Q: What is the starting design, and how does it sit on its target?

A: The target is a bacterial YbjN domain-containing protein: MSVARDPTSLARIQGDVQPVTDDSLKATLDGMGYEPKKLSKGFLISIKRDSWTYYIQLVLSSDSSKLGFNSNLGAVESPEAVTAEQWKKLLVSNEDIDPSFFYFDESHKKLYLHRSLDNRSLSASFLRQQIDNFCANIKSTGDLWKFTK

The binder is a nanobody, numbered sequentially rather than by an antibody scheme: QVQLQESGGGLVQAGGSLRLSCAASGNTFSIYIFGWYRQAPGKERELVASINTDGSTDYADSVKGRFTISRDNAKNTVYLQMNSLKPEDTAVYYCAAAEPVTYGPDREVFDRYGYWGQGTQVTVSS

Computed backbone of the complex, before any changes:
Amino acid sequence: MSVARDPTSLARIQGDVQPVTDDSLKATLDGMGYEPKKLSKGFLISIKRDSWTYYIQLVLSSDSSKLGFNSNLGAVESPEAVTAEQWKKLLVSNEDIDPSFFYFDESHKKLYLHRSLDNRSLSASFLRQQIDNFCANIKSTGDLWKFTK
Amino acid sequence: QVQLQESGGGLVQAGGSLRLSCAASGNTFSIYIFGWYRQAPGKERELVASINTDGSTDYADSVKGRFTISRDNAKNTVYLQMNSLKPEDTAVYYCAAAEPVTYGPDREVFDRYGYWGQGTQVTVSS
């Protein structure tokens, strides 16, 4: 090994699970073929699968301890016209889609799915699995948020 | 959040070409999905072409092979190159933009566009 003469260099060869930075996140997403687009915060990827189009924003927390996934599921122009039962069904589904959960951005009247991951065990393969599971959660709940525009 | 201004319309003879431009305001141009729509008198507005954030495109059957949508993120501009124009292409052409909202197969394409330009007239004489 070319780095055997520097004992501190061996850790780099053996470590494949590291915290991501904005730069390494972009590189990892590029390597997965997602073609990330830089946003003011984080990156946007799009995935076309089984007649669905998923948009996912991936954002590191301000202290970089967490990686967040956000997907805009559409606007709710009249939130008070959505029934209590419709809101309740979204809350109930959160049990089945953990660690994803729905939230409503009241300022912009938009429904989102969100997931947050610790930024200490994010291998490329784990990140791909998390993205796939997030898309699956969006698809499996699609009947619950048909009231968005 | 985004303002759109079309240009490049006009009168052209059948078989001719025009290039429409859509200038978009804002620092977030690259995240928007853009489409060109057209509306002939007495007809419903129809999607002509769309271009996604990743550059992938889609076209109405009536214009495939003749029209090309493109985007230039550095100039915040979307283009529609229209070749082999026919009298039935005569319409007001609108540039439209959509935020990247996740959708399944049941969501109608027209419902996704929330920002519209004023339109530019294209007239194709026979």
């Amino acid at each position: 090994m070319s780095v055997a003469r520097d004992p501190t260099s061996l850790a780099r060869i053996q470590g494949d699970v590291q915290p991501v930075t904005d730069d390494s996140l972009k590189a990892t997403l590029d390597g997965m073929g997602y073609e990330p687009k830089k946003l003011s915060k984080g990156f946007l990827i799009s995935i076309k699968r089984d007649s669905w189009t998923y948009y996912i924003q991936l954002v590191l927390s301000s202290d970089s301890s967490k990686l967040g996934f956000n997907s805009n599921l559409g606007a709710v122009e009249s939130p008070e016209a959505v029934t209590a039962e419709q809101w309740k069904k979204l809350l109930v589904s959160n049990e089945d889609i953990d660690p994803s959960f729905f939230y409503f951005d009241e300022s912009h009247k938009k429904l989102y799915l969100h997931r947050s991951l610790d930024n200490r065990s994010l291998s490329a393969s784990f990140l791909r699995q998390q993205i796939d599971n997030f898309c699956a959660n969006i698809k499996s709940t699609g009947d619950l948020w048909k009231f968005t525009k | 959040q985004v303002q759109l201004q079309e240009s490049g319309g006009g009168l052209v003879q059948a078989g001719g070409s025009l290039r429409l431009s859509c200038a978009a305001s804002g620092n977030t141009f690259s995240i928007y999905i853009f489409g060109w729509y057209r509306q002939a008198p007495g007809k419903e507005r129809e999607l002509v072409a769309s271009i996604n954030t990743d550059g992938s495109t889609d076209y109405a059957d009536s214009v495939k092979g003749r029209f090309t949508i493109s985007r230039d993120n550095a100039k915040n501009t979307v283009y529609l190159q229209m070749n082999s124009l026919k009298p039935e292409d005569t319409a007001v052409y609108y540039c439209a933009a959509a935020e990247p909202v996740t959708y399944g197969p049941d969501r109608e394409v027209f419902d996704r566009y929330g920002y519209w330009g004023q339109g530019t007239q294209v007239t194709v004489s026979s």

All structures and outcomes here are computed, and none is confirmed by experiment. The binder's CDR3 lies along target strands, with Y103 pairing backbones with target T53, and T102 with target N72. Binder E99 and D106 form salt bridges with target K110 and K146. CDR1 and CDR2 sit near target L44 and Y55.

Q: Is V101I predicted to gain affinity?

A: No, predicted affinity is essentially unchanged. In CDR3, isoleucine rests against target N72, L73 and G74 just as valine does, its extra carbon finding no new partner. The starting design remains the reference for comparison.

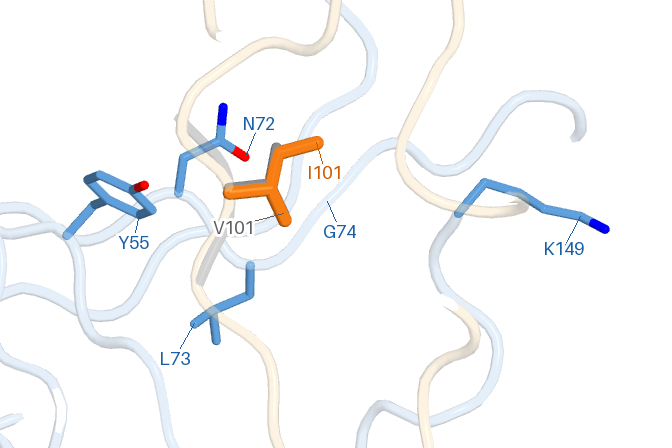
V101I near target N72, L73 and G74, with the old side chain gray, the new one orange and target residues blue. These views use one predicted model apiece and draw its polar contacts as dashes; only those that persist from model to model count as bonds in the text.

Q: What impact does T53F have on binding strength?

A: Predicted strength increases. This CDR2 threonine only grazes the target, whereas phenylalanine lies against target K37, L44, I45, S46 and Y55, probably burying a surface that threonine leaves open. Binder N52 switches its hydrogen bond from target Y55 to S46, and binder D111 gains a salt bridge to target K149. This becomes the reference.

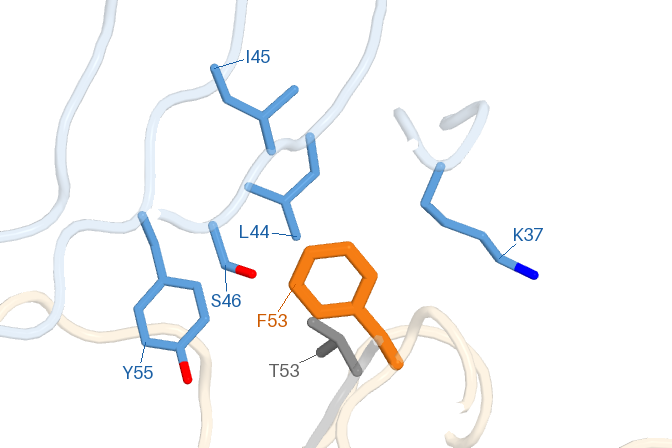
T53F beside target K37, L44, I45, S46 and Y55.

Q: What's the binding outcome of T102P?

A: No meaningful shift is predicted. Proline gives up this CDR3 threonine's hydrogen bonds to target Y55, S71 and N72, but nestles against target Y54, L73 and I138, while binder E99 gains a hydrogen bond to target N72. These gains may offset the losses. The reference stays.

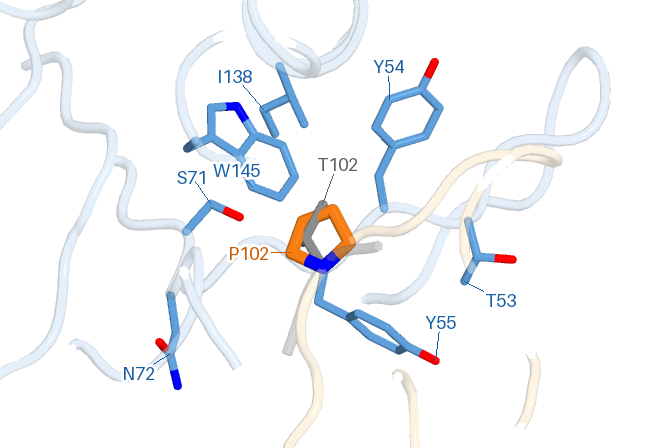
T102P near target Y54, Y55, S71, N72 and I138.

Q: Tighter or looser binding after I31W/F53L?

A: Looser, in the prediction. The CDR1 tryptophan leans on target L39, which isoleucine only brushes. Leucine keeps target L44 and Y55 but loses K37, I45 and S46. That reduced coverage plausibly outweighs the new contact, though the substitutions cannot be separated.

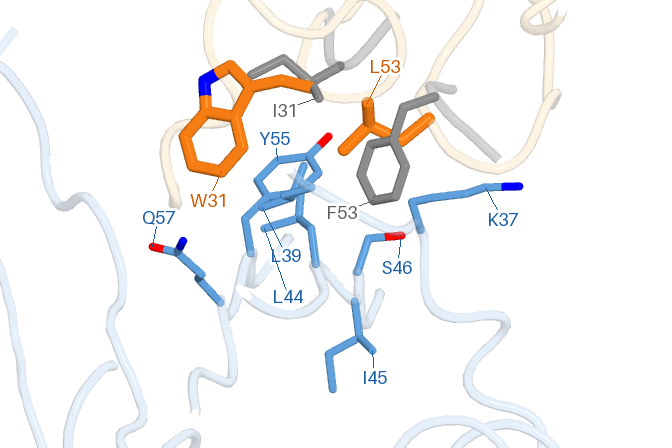
I31W/F53L near target K37, L39, L44 and Y55.

Q: Does I31D/D54N/T102P make the association less stable?

A: No, modelled stability is about the same. Binder D31 only skims target K37 and L39. In CDR2, D54N removes a negative charge near target E35, and proline again trades hydrogen bonds for nonpolar contact. Gains and losses may cancel, and none of these is carried forward.

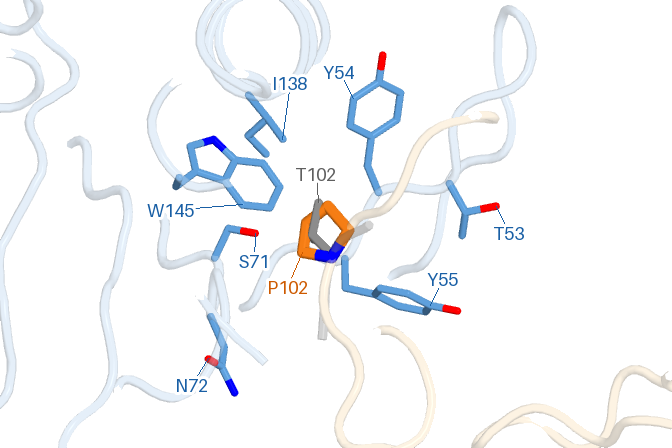
The T102P site in this design, with target Y54, N72 and I138.

Q: Is F53T/D111E a stronger binder, a weaker binder, or no change?

A: A weaker binder is predicted. Returning to threonine gives up the ring's broad contact, and the longer CDR3 glutamate fails to keep aspartate's salt bridge to target K149. The reversion could be explanation enough, given the earlier effect of T53F.

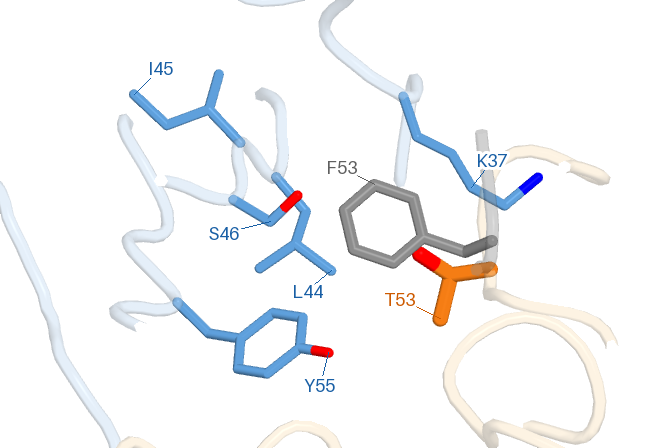
F53T beside target K37, L44, S46 and Y55.

Q: Does N52Y bring a gain in affinity?

A: No, it reduces predicted affinity. The binder loses asparagine's hydrogen bond to target S46, and tyrosine makes only glancing contact with target Y55. Neighbouring binder F53 also loses target I45, suggesting that the bulkier residue disturbs the seating of CDR2.

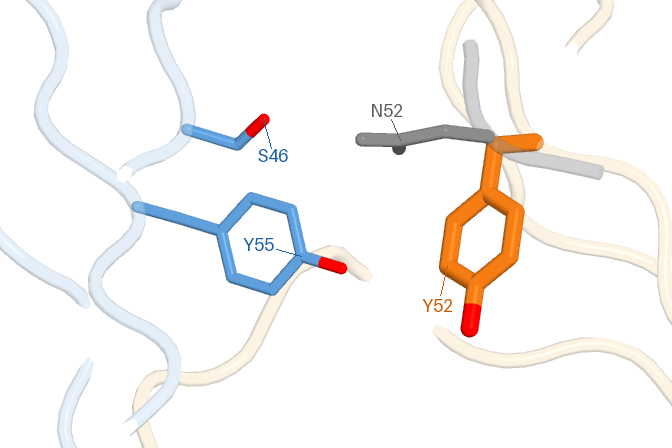
N52Y near target S46 and Y55.

Q: How does S30L/F53V/E99I affect binding strength?

A: Computed strength decreases. In CDR1, leucine loses serine's faint contact with target K37. Valine keeps only target L44 from the ring's patch, and uncharged isoleucine cannot replace glutamate's salt bridge to target K110. Either of the last two losses could matter.

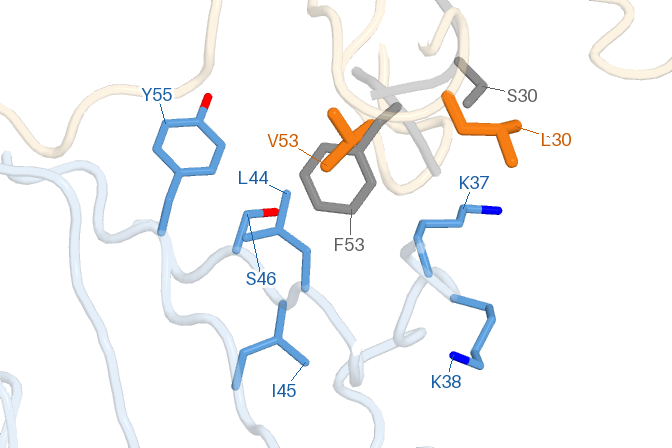
S30L and F53V near target K37, L44 and Y55.

Q: What comes of S30T/N52G/P105I?

A: A reduction in predicted binding. Neither T30 nor G52 holds a steady target contact, so the hydrogen bond to target S46 disappears. In CDR3, isoleucine gains a backbone hydrogen bond to target S51 but loses proline's contact with target W52. No single substitution can be blamed.

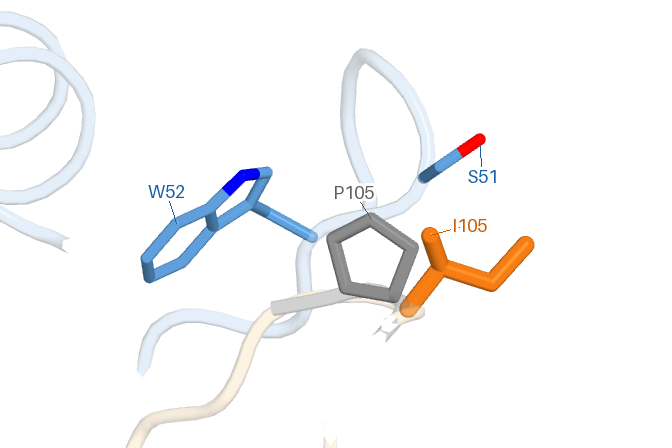
P105I beside target S51 and W52.

Q: Is binding tighter or looser with S30N/F53L?

A: Looser, as modelled. Binder N30 merely brushes target K37 and K38. Leucine makes a backbone hydrogen bond to target K37, yet packs only against L44, and binder N52 loses target S46. Again, leucine seems to cover too little of this surface.

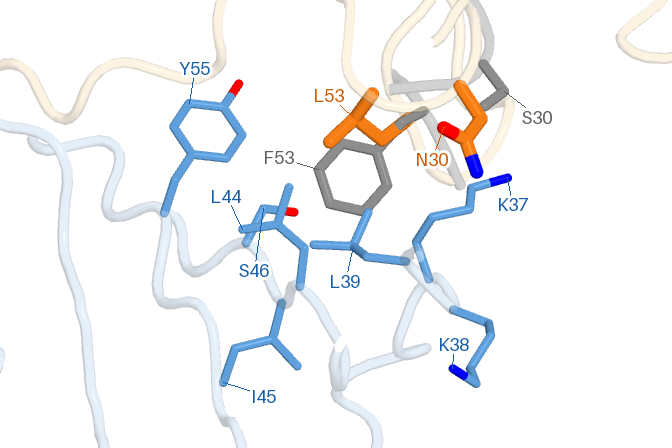
S30N/F53L near target K37, K38 and L44.

Q: Does F53L/Y103R/R107W destabilize the association?

A: Yes, it is predicted to be less stable. Arginine keeps the backbone pairing with target T53 and adds hydrogen bonds to target L73, T148 and K149. Tryptophan swaps a hydrogen bond to target T148 for packing against W52, G142, W145 and K146. Leucine, however, retains only target Y55, a loss that may mask any benefit in CDR3.

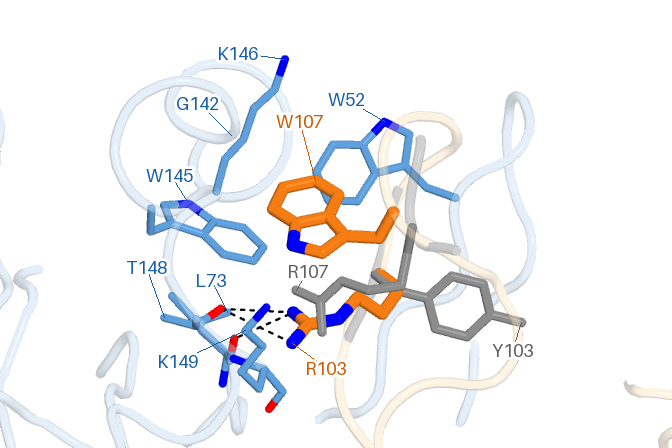
Y103R and R107W near target W52, L73, W145, T148 and K149.

Q: Where does D54N/V101I fall: stronger, weaker, or no change?

A: Stronger, by prediction. Neutral asparagine rests against target E35, where aspartate puts like charges together. Isoleucine reaches target G74, which valine no longer does in the reference. Relief of repulsion is plausible, but each substitution appeared earlier in a design with no gain, so neither earns sole credit. This is the new reference.

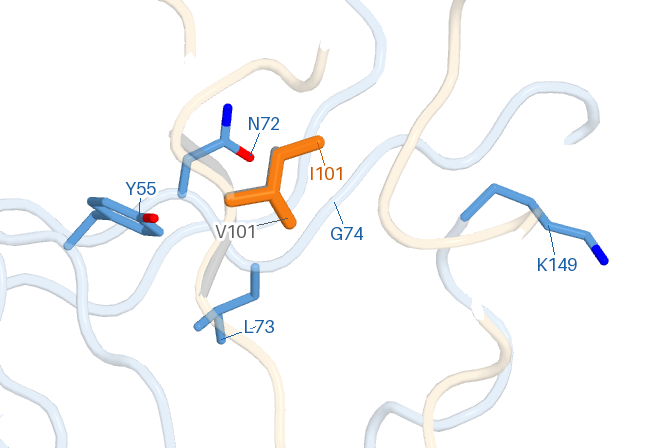
V101I beside target N72, L73 and G74.

Q: Is I31D/Y103Q/Y113K a gain in affinity?

A: Yes, predicted affinity improves. Where isoleucine makes little contact, D31 forms a salt bridge with target K37, which binder S30 now hydrogen-bonds as well. Glutamine leaves target T53 to hydrogen-bond with T148 and the L73 backbone, while binder G104 takes over the backbone pairing. In CDR3, K113 replaces a tyrosine with no steady contact, forming a salt bridge with target E77 and lying against K149. Better charge and polar matching probably helps, though the credit is shared. All three join the reference.

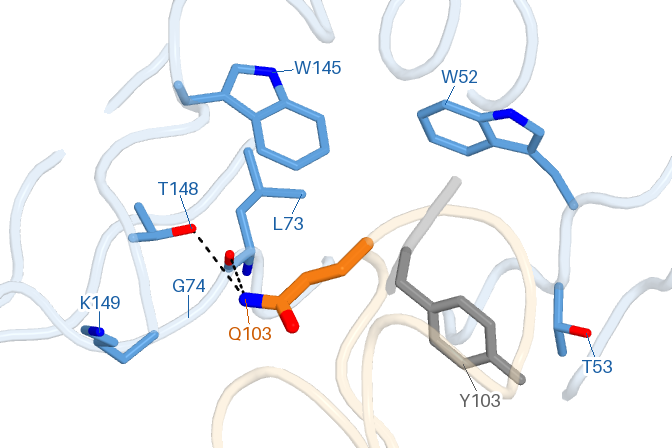
Y103Q near target T53, L73 and T148.

Q: What does F53H do to binding strength?

A: Predicted strength drops sharply, and the binder can no longer be placed with confidence, so contacts cannot explain the result. Histidine is smaller and more polar than phenylalanine and may suit the surface around target L44 and Y55 poorly.

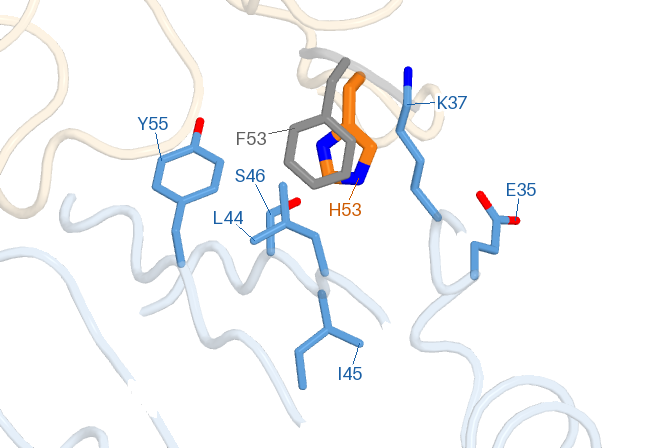
F53H with target K37, L44, I45, S46 and Y55.

Q: What's the outcome for I101W/T102V?

A: A large predicted reduction. Tryptophan keeps target N72 but loses L73 and G74. Valine lacks threonine's hydroxyl, and the hydrogen bonds to target Y55, S71 and N72 vanish, as does binder E99's salt bridge. Since proline is tolerated at 102, lost hydrogen bonds alone seem insufficient: valine also packs poorly, and tryptophan may displace the loop.

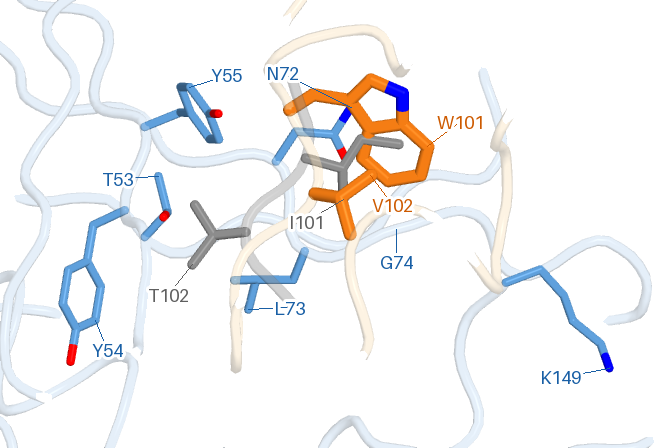
I101W/T102V near target Y55, N72, L73 and G74.

Q: Which design is best overall?

A: The one carrying I31D/T53F/D54N/V101I/Y103Q/Y113K, predicted to bind far better than the start, with a confidently modelled interface: QVQLQESGGGLVQAGGSLRLSCAASGNTFSDYIFGWYRQAPGKERELVASINFNGSTDYADSVKGRFTISRDNAKNTVYLQMNSLKPEDTAVYYCAAAEPITQGPDREVFDRKGYWGQGTQVTVSS

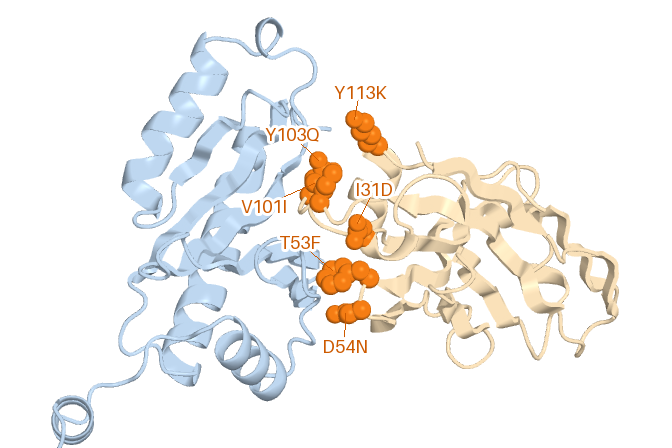
The final complex, with the target pale blue, the binder pale orange and side chains that differ from the start as orange spheres.

Q: What does this target want from a binder?

A: The predictions most clearly favor phenylalanine at binder position 53, covering target K37, L44, I45, S46 and Y55, with asparagine at 52 hydrogen-bonding to target S46. Along the target strands, they favor valine or isoleucine at binder 101 and threonine at 102, where proline is also tolerated.

Around that core, they favor matched charges and polar partners: binder D31 with target K37, E99 with K110, K113 with E77, neutral N54 beside E35, and Q103 reaching T148. These preferences rest on combined substitutions and are individually less certain.

The predictions argue against histidine or tyrosine replacing binder F53 and N52 respectively, and against W101 together with V102. Every design that trades the ring at 53 for threonine, valine or leucine is also predicted to bind more weakly, even when it gains contacts elsewhere.